Interviewer: The target is a DUF4326 domain-containing protein from Mycobacterium avium complex.

Target sequence: MPERIQRRRVKGFVMPVEAIYVGRPTIFGNPWKVKHGFEVDGPGLYFLGDGYHDADDIDTAHQFAADLYREWLEQGSNSRALACRRIDETAVDRDALDRRRRRILGQLPSLRGRDLACWCPPGLACHGDVLLELANQEVSIGGL

Starting binder: MEEILKNLRKALSFNIEFFIRRGKNIKVRPRFYLNEEKYLRIPLKLRDGKITVIFYNSKGEELGSATVPISKSEEEILEEVMKVAEKVVKEELR

Co-folded model of the target and the binder:
């Protein structure tokens, strides 16, 4: 059973040889960040002033970011995750996100059966959980 | 107008679904831009088994609200919210 593993910056931590790191700056990294404890920021969310999505707690913030990641990968350019735009966002930014999405989906087979590593603590939702599920399901998303 | 309402429906649909499925409050304060100068702020609140969606302008003035029991389907909730949203957007872009 492939699992999500927490990568750690502590003396003695060794990344398992067969695990794949899926955090930033890899293409798999979540465009939606949990900031300042409970704030979620990223594409399709307002970035100007106090436009962040504030969650009630850290668990909720991480779940919201993971759900945005799933929505993005599953729905692409029609994603509800991208319905709102930052005022300074350009068409080039959206094209880059779509190309990255397609690359992630094309590489899901390489993640199948592999443990996936990220920085997120165990017990918090993570884009790694989304990748783990998508890579190990029997039906391809979006026919990619 | 139609594109604005289409995008607003998508954003609200995601937030309402998350709110209901996760049972968690999100203090969503996104600026939903209607144009380069006007935007809405649209907080969602859960209280007493009801979801309340409130539309504010950039000055913090309440433009409208919808309060719907979470016992209704997500689609029914979204339709009630969108009745208010359409009215608010039409008035703001008048």
């Amino acid at each position: 059973m492939p699992e999500r593993i927490q990568r750690r910056r502590v003396k003695g931590f060794v990344m398992p040889v067969e695990a794949i790191y899926v955090g930033r700056p890899t293409i798999f990294g979540n465009p939606w960040k949990v900031k300042h404890g409970f704030e979620v920021d990223g594409p399709g969310l307002y970035f100007l002033g106090d436009g962040y999505h504030d969650a009630d707690d850290i668990d909720t913030a991480h779940q919201f970011a993971a759900d945005l990641y799933r929505e993005w990968l599953e729905q692409g350019s029609n994603s509800r995750a991208l319905a709102c735009r930052r005022i300074d966002e350009t068409a080039v930014d959206r094209d880059a996100l779509d190309r990255r999405r397609r690359r992630i989906l094309g590489q899901l087979p390489s993640l199948r059966g592999r443990d996936l590593a990220c920085w997120c603590p165990p017990g918090l939702a993570c884009h790694g959980d989304v990748l783990l599920e998508l890579a190990n399901q029997e039906v391809s998303i979006g026919g990619l | 107008m139609e594109e604005i309402l289409k995008n607003l429906r998508k954003a609200l649909s995601f937030n309402i679904e998350f709110f209901i499925r996760r049972g968690k409050n999100i203090k969503v304060r996104p600026r939903f831009y209607l144009n380069e100068e006007k935007y809405l702020r649209i907080p969602l609140k859960l209280r007493d088994g009801k979801i309340t969606v409130i539309f504010y302008n950039s000055k913090g003035e309440e433009l409208g609200s919808a309060t719907v029991p979470i016992s209704k389907s997500e689609e029914e909730i979204l339709e009630e919210v969108m009745k208010v949203a359409e009215k608010v957007v039409k008035e703001e872009l008048r």

Every structure and outcome here is computed by a model, with nothing measured in the lab.

The first candidate is F14Y. Phe14, in the binder's first helix, rests against the target's Phe64, Asp67, Leu68, Glu71 and Arg80. What does a hydroxyl do there?

Designer: It is predicted to be severely damaging, and no reliable complex emerges. The ring probably fits too snugly to take an extra polar atom, which would need a hydrogen-bond partner once buried.

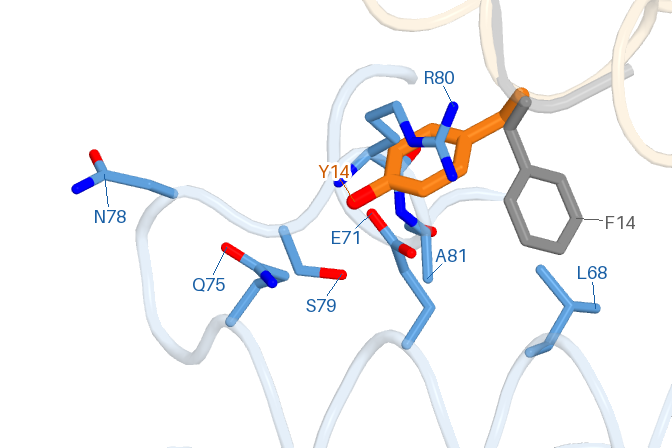
F14Y overlaid on the earlier pose near target Leu68, Glu71 and Arg80, with the old side chain gray, the new one orange and target residues blue. These views use one predicted model apiece and draw its polar contacts as dashes; the discussion ignores those that don't recur across predictions.

Interviewer: What about N7L, S13E and F14D together? Besides Phe14's contacts, binder Asn7 grazes target Ala83, and Ser13 hydrogen-bonds to target Arg80.

Designer: This candidate is predicted to bind far worse, with no dependable placement. Trading a ring for a negative charge near target Asp67 and Glu71 is a plausible cause, though the three changes can't be separated.

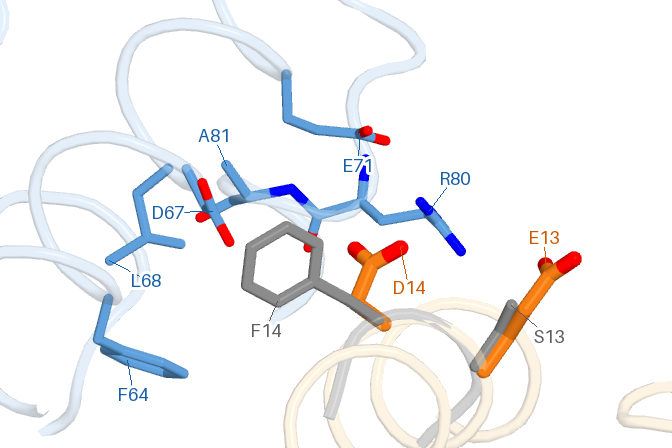
F14D and S13E overlaid on the earlier pose, near target Phe64, Asp67, Glu71 and Arg80.

Interviewer: Binder Phe18, a turn along from Phe14, lies against target Thr60, Gln63, Phe64 and Asp67. How does F18L fare?

Designer: The model predicts much worse binding and cannot settle on a complex. Leucine is still hydrophobic, so I infer that this patch needs the ring's broad, flat surface.

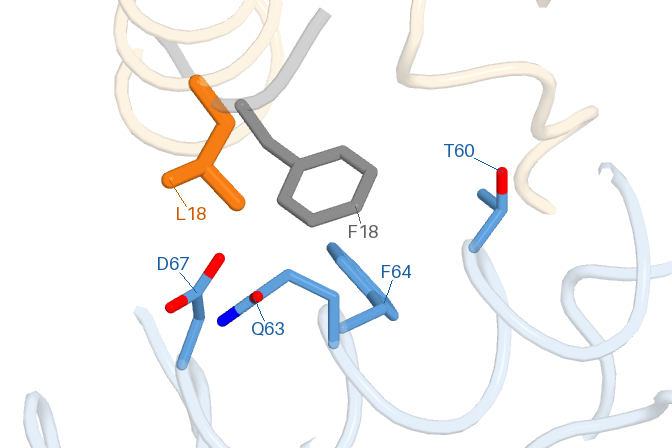
F18L beside target Thr60, Gln63, Phe64 and Asp67.

Interviewer: And S13Q alone, at the binder serine that hydrogen-bonds to target Arg80?

Designer: That is predicted to be highly damaging. Glutamine hardly reaches Arg80, and in the binder's loop Val28 and Pro30 leave target His53, while Arg29 picks up target Tyr52. Serine's short side chain seems to put its hydroxyl at just the distance the arginine requires.

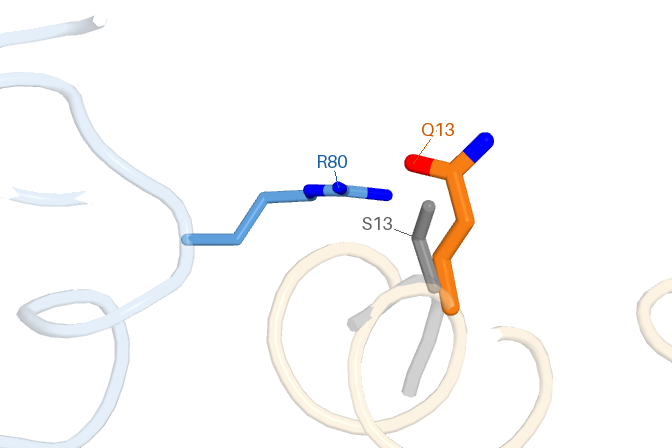
S13Q next to target Arg80.

Interviewer: Next come F18M, N25E and K27F. Phe18 covers that four-residue patch, while in the binder's loop Asn25 brushes target Asp56, and Lys27 brushes target Asp54 and Asp56.

Designer: The candidate is predicted to bind worse, so the starting design remains the template. Met18 keeps only target Asp67, Glu25 has no lasting contact, and binder Arg29 loses its salt bridge to target Asp54. Phe27 does reach target Phe64, perhaps partly making up for the missing ring.

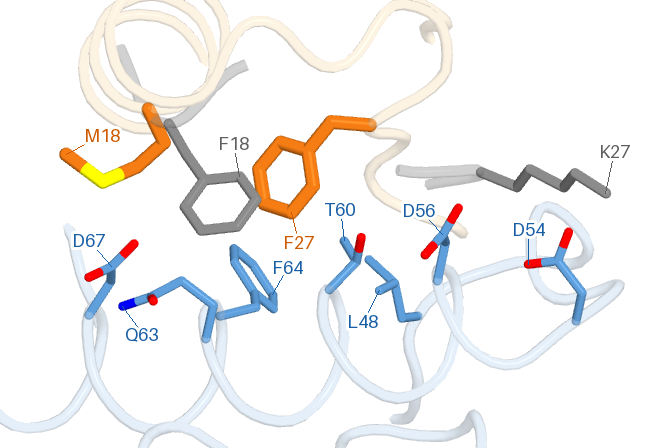
F18M and K27F with target Asp54, Thr60, Phe64 and Asp67.

Interviewer: Take V28I, Y33P and R41N. Binder Val28 sits against target His53, Tyr33 in the first strand meets target Tyr46, and Arg41 in the second has no stable target contact.

Designer: Together they are predicted to be advantageous, and all three enter the template. Ile28 now lies against target Phe64, Pro33 skims target Cys84, Arg85 and Ile87, and Asn41 stays out of contact. Two salt bridges go, from binder Lys24 to target Asp57 and binder Arg29 to target Asp54. Better hydrophobic packing may outweigh them, but no single change can take the credit.

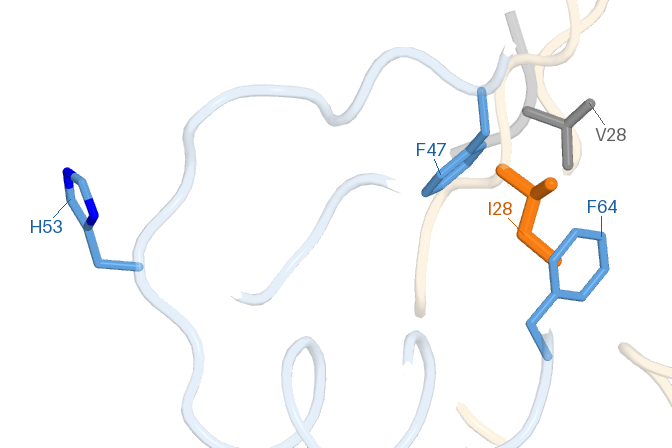
V28I among target Phe47, His53 and Phe64.

Interviewer: On that template, what do E17F, I28E and R29Y do? Binder Glu17 forms a salt bridge with target Arg80, Ile28 contacts target Phe64, and Arg29 lightly touches target Tyr46 and Phe47.

Designer: Predicted binding is far worse, and no convincing complex forms. Removing Arg80's charged partner could be responsible, as could putting a carboxylate against a phenyl ring.

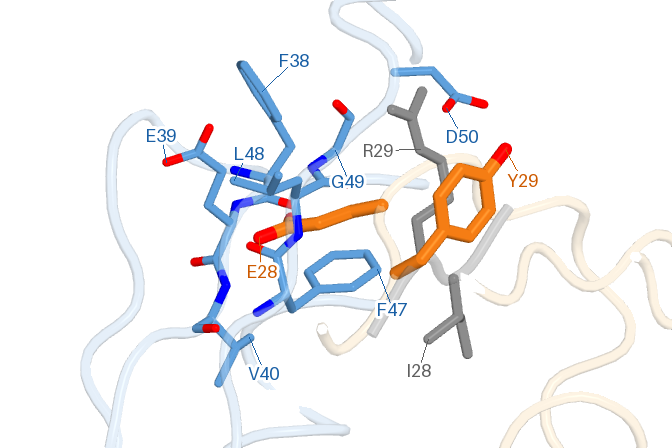
I28E and R29Y overlaid on the earlier pose, near target Phe47, Leu48 and Asp50.

Interviewer: How about S13D, P30M and Y39E? Binder Ser13 bonds to target Arg80 through both side chain and backbone, Pro30 grazes target Leu45 and Tyr46, and Tyr39 holds no consistent contact.

Designer: The set is predicted to be very damaging, leaving the binder's position uncertain. Aspartate might seem a natural partner for arginine, but it may not reproduce serine's geometry. Losing proline's rigidity could also matter.

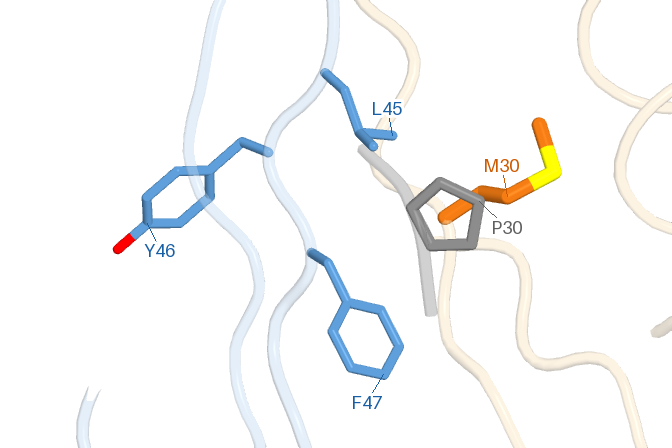
P30M overlaid on the earlier pose beside target Leu45, Tyr46 and Phe47.

Interviewer: Now N7K, L8Y and R22Y, all in the first helix. Binder Asn7 rests on target Ala83, Leu8 makes no regular target contact, and Arg22 meets target Gln63 and pairs with Asp67.

Designer: This one is predicted to bind much worse, with no trustworthy complex to inspect. Lysine adds positive charge near the target's Arg80, and either tyrosine could crowd its neighbours, but these are guesses.

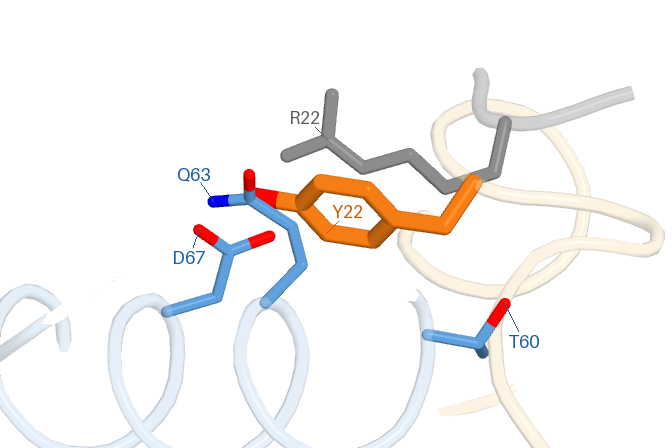
R22Y overlaid on the earlier pose near target Thr60, Gln63 and Asp67.

Interviewer: What happens with S13W, F14H and P30W? They replace the binder's serine at target Arg80, its ring against target Phe64 and Leu68, and its proline near target Tyr46.

Designer: The predicted damage is severe, and the binder finds no reliable placement. Tryptophan lacks serine's small hydroxyl, and histidine is more polar than phenylalanine. Both fit the earlier single changes at 13 and 14, though neither is isolated here.

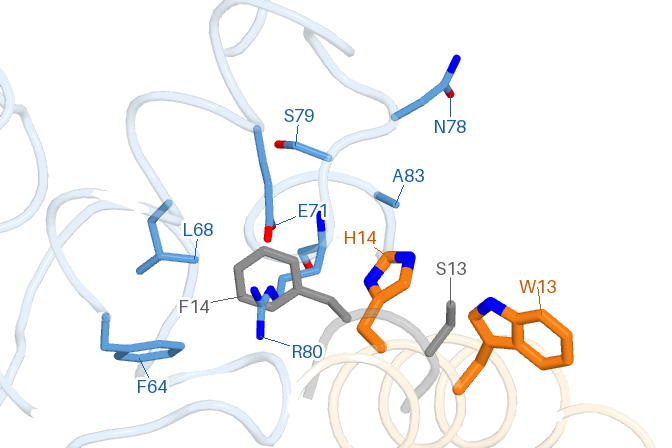
F14H and S13W with target Phe64, Leu68, Glu71 and Arg80.

Interviewer: Does F18L behave differently on this template? Binder Phe18 still spans target Thr60, Gln63, Phe64 and Asp67.

Designer: It is again predicted to bind far worse, without a credible complex. The changes at 28, 33 and 41 apparently don't relieve the need for that ring.

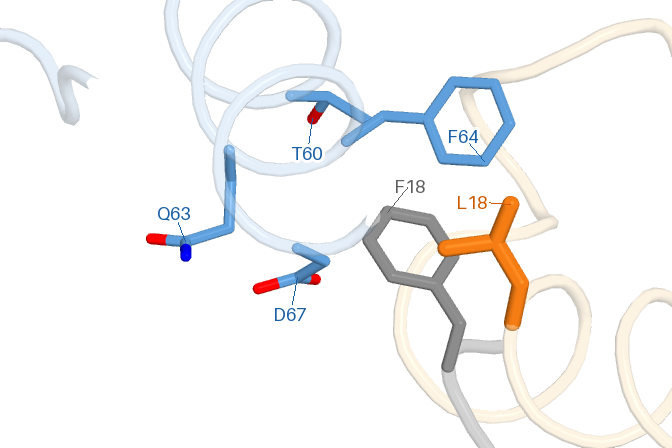
F18L with target Thr60, Gln63, Phe64 and Asp67 around it.

Interviewer: Then A11M. Binder Ala11, in the first helix, only just reaches target Arg80, Ala83 and Cys84.

Designer: With methionine the binder is predicted to bind better, and this becomes the template. Met11 settles against target Cys84, so a long, flexible side chain may fill space that alanine leaves empty. Elsewhere, binder Asn15 gains target Phe64 and Ile28 gains target Tyr46. Binder Arg22 swaps its salt bridge with target Asp67 for a hydrogen bond to Thr60.

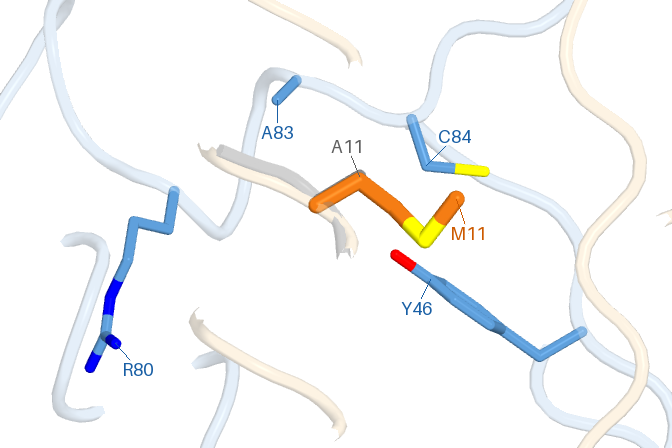
A11M near target Tyr46, Arg80, Ala83 and Cys84.

Interviewer: Binder Arg31, in the first strand, has only glancing contact with target Leu45, Cys84 and Arg85. What does R31P do?

Designer: It is predicted to be strongly damaging. Pro31 contacts target Gly44, Leu45, Cys84 and Arg86, and binder Lys24 pairs with target Asp56, but the whole binder shifts. Its Lys10 and Arg22 lose hydrogen bonds to the target's Asn78 backbone and Thr60, and its Ile28 leaves target Tyr46. Proline may distort the strand, gaining local packing at the expense of the wider fit.

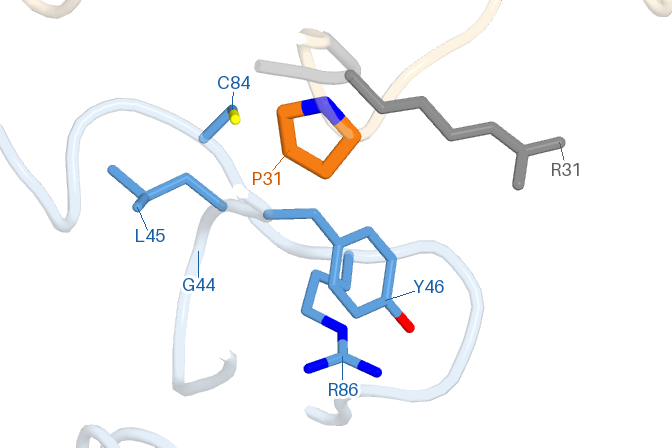
R31P against target Gly44, Leu45, Cys84 and Arg86.

Interviewer: And R22Q? Binder Arg22 now hydrogen-bonds to target Thr60 and leans on Gln63.

Designer: The change is predicted to be advantageous and joins the template. Gln22 only brushes those two residues, while binder Arg31 gains target Phe47 and Ile28 loses target Tyr46. The contacts don't really explain the gain.

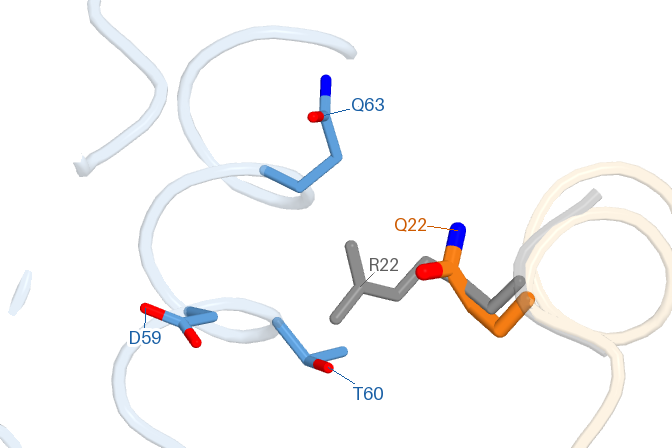
R22Q beside target Asp59, Thr60 and Gln63.

Interviewer: With Met11 and Gln22 in place, what of F18L? The binder's ring still touches target Thr60, Gln63, Phe64 and Asp67.

Designer: Once more the prediction is far worse binding, with no settled complex. The same result on three templates suggests that the ring is central to this interface.

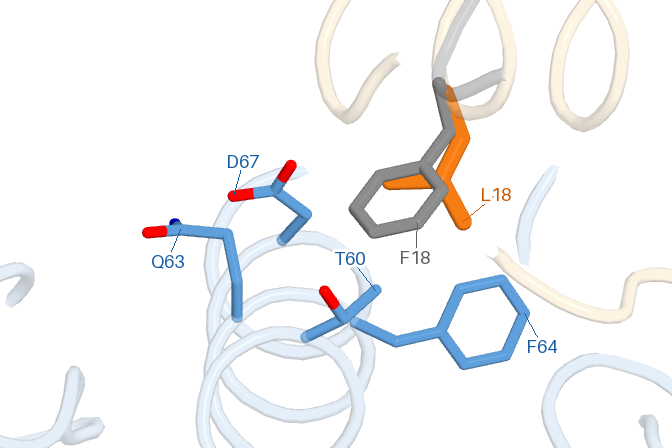
F18L overlaid on the earlier pose at target Thr60, Gln63, Phe64 and Asp67.

Interviewer: I26L only moves a methyl branch. Binder Ile26, in the loop, nestles against target Tyr52 and Thr60.

Designer: That candidate is predicted to bind much worse. Leu26 keeps Thr60 but loses Tyr52. Isoleucine's branch close to the backbone probably lets it meet both, so shape counts as well as hydrophobicity.

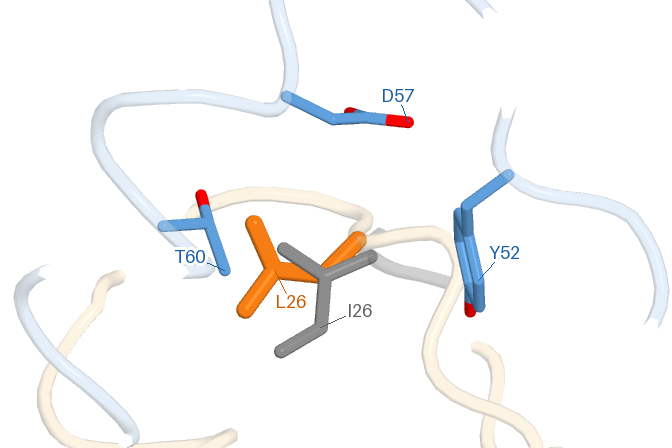
I26L near target Tyr52, Asp57 and Thr60.

Interviewer: Consider M11L, P33A and Y39F. In this template binder Met11 just grazes target Arg80 and Ala83, Pro33 sits on target Tyr46 and Cys84, and Tyr39 also meets Tyr46.

Designer: The combination is predicted to be heavily damaging. Leu11 merely brushes Ala83, Ala33 keeps Tyr46 but loses Cys84, and Phe39 has no lasting target contact. Thinner packing around Tyr46 and Cys84 may be the cause, though the blame can't be divided.

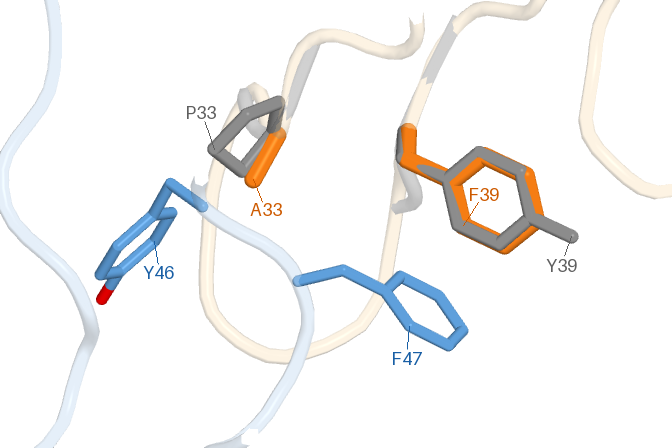
P33A and Y39F near target Tyr46 and Phe47, with the old binder overlaid on the new pose.

Interviewer: Which design comes out best overall?

Designer: The one carrying A11M, R22Q, V28I, Y33P and R41N. It is predicted to bind far better than the start, and its interface is modelled with confidence.

Its sequence: MEEILKNLRKMLSFNIEFFIRQGKNIKIRPRFPLNEEKYLNIPLKLRDGKITVIFYNSKGEELGSATVPISKSEEEILEEVMKVAEKVVKEELR

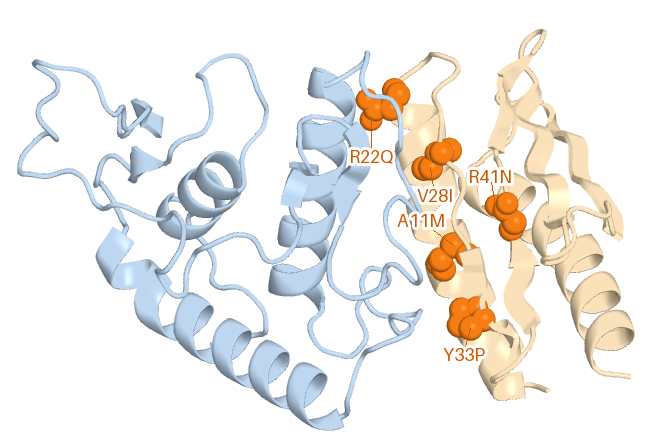
The final complex, with the target pale blue, the binder pale orange and side chains that differ from the start as orange spheres.

Interviewer: So what does this target want from a binder?

Designer: The predictions favor a helix with phenylalanines at 14 and 18, covering the target's helical face around Phe64 and Asp67. They favor surrounding target Arg80 with the binder's small Ser13, acidic Glu17 and Lys10, though only the serine is changed on its own. Methionine is preferred over alanine at 11, and glutamine over arginine at 22.

Beyond the helix, they favor isoleucine at binder position 26, against target Tyr52 and Thr60. Binder Pro33 and Tyr39 meet target Tyr46, and Ile28 ends up on target Gly51, but the evidence for these comes from combined changes. Salt bridges join binder Arg21, Lys24 and Arg31 to target Asp67, Asp57 and Asp50, respectively.

The predictions argue against added polarity at 14, losing the ring at 18, a longer side chain at 13 and proline at 31. Even mild-looking changes such as F14Y and I26L carry a large predicted cost, so they favor keeping those close fits and filling loose spots nearby.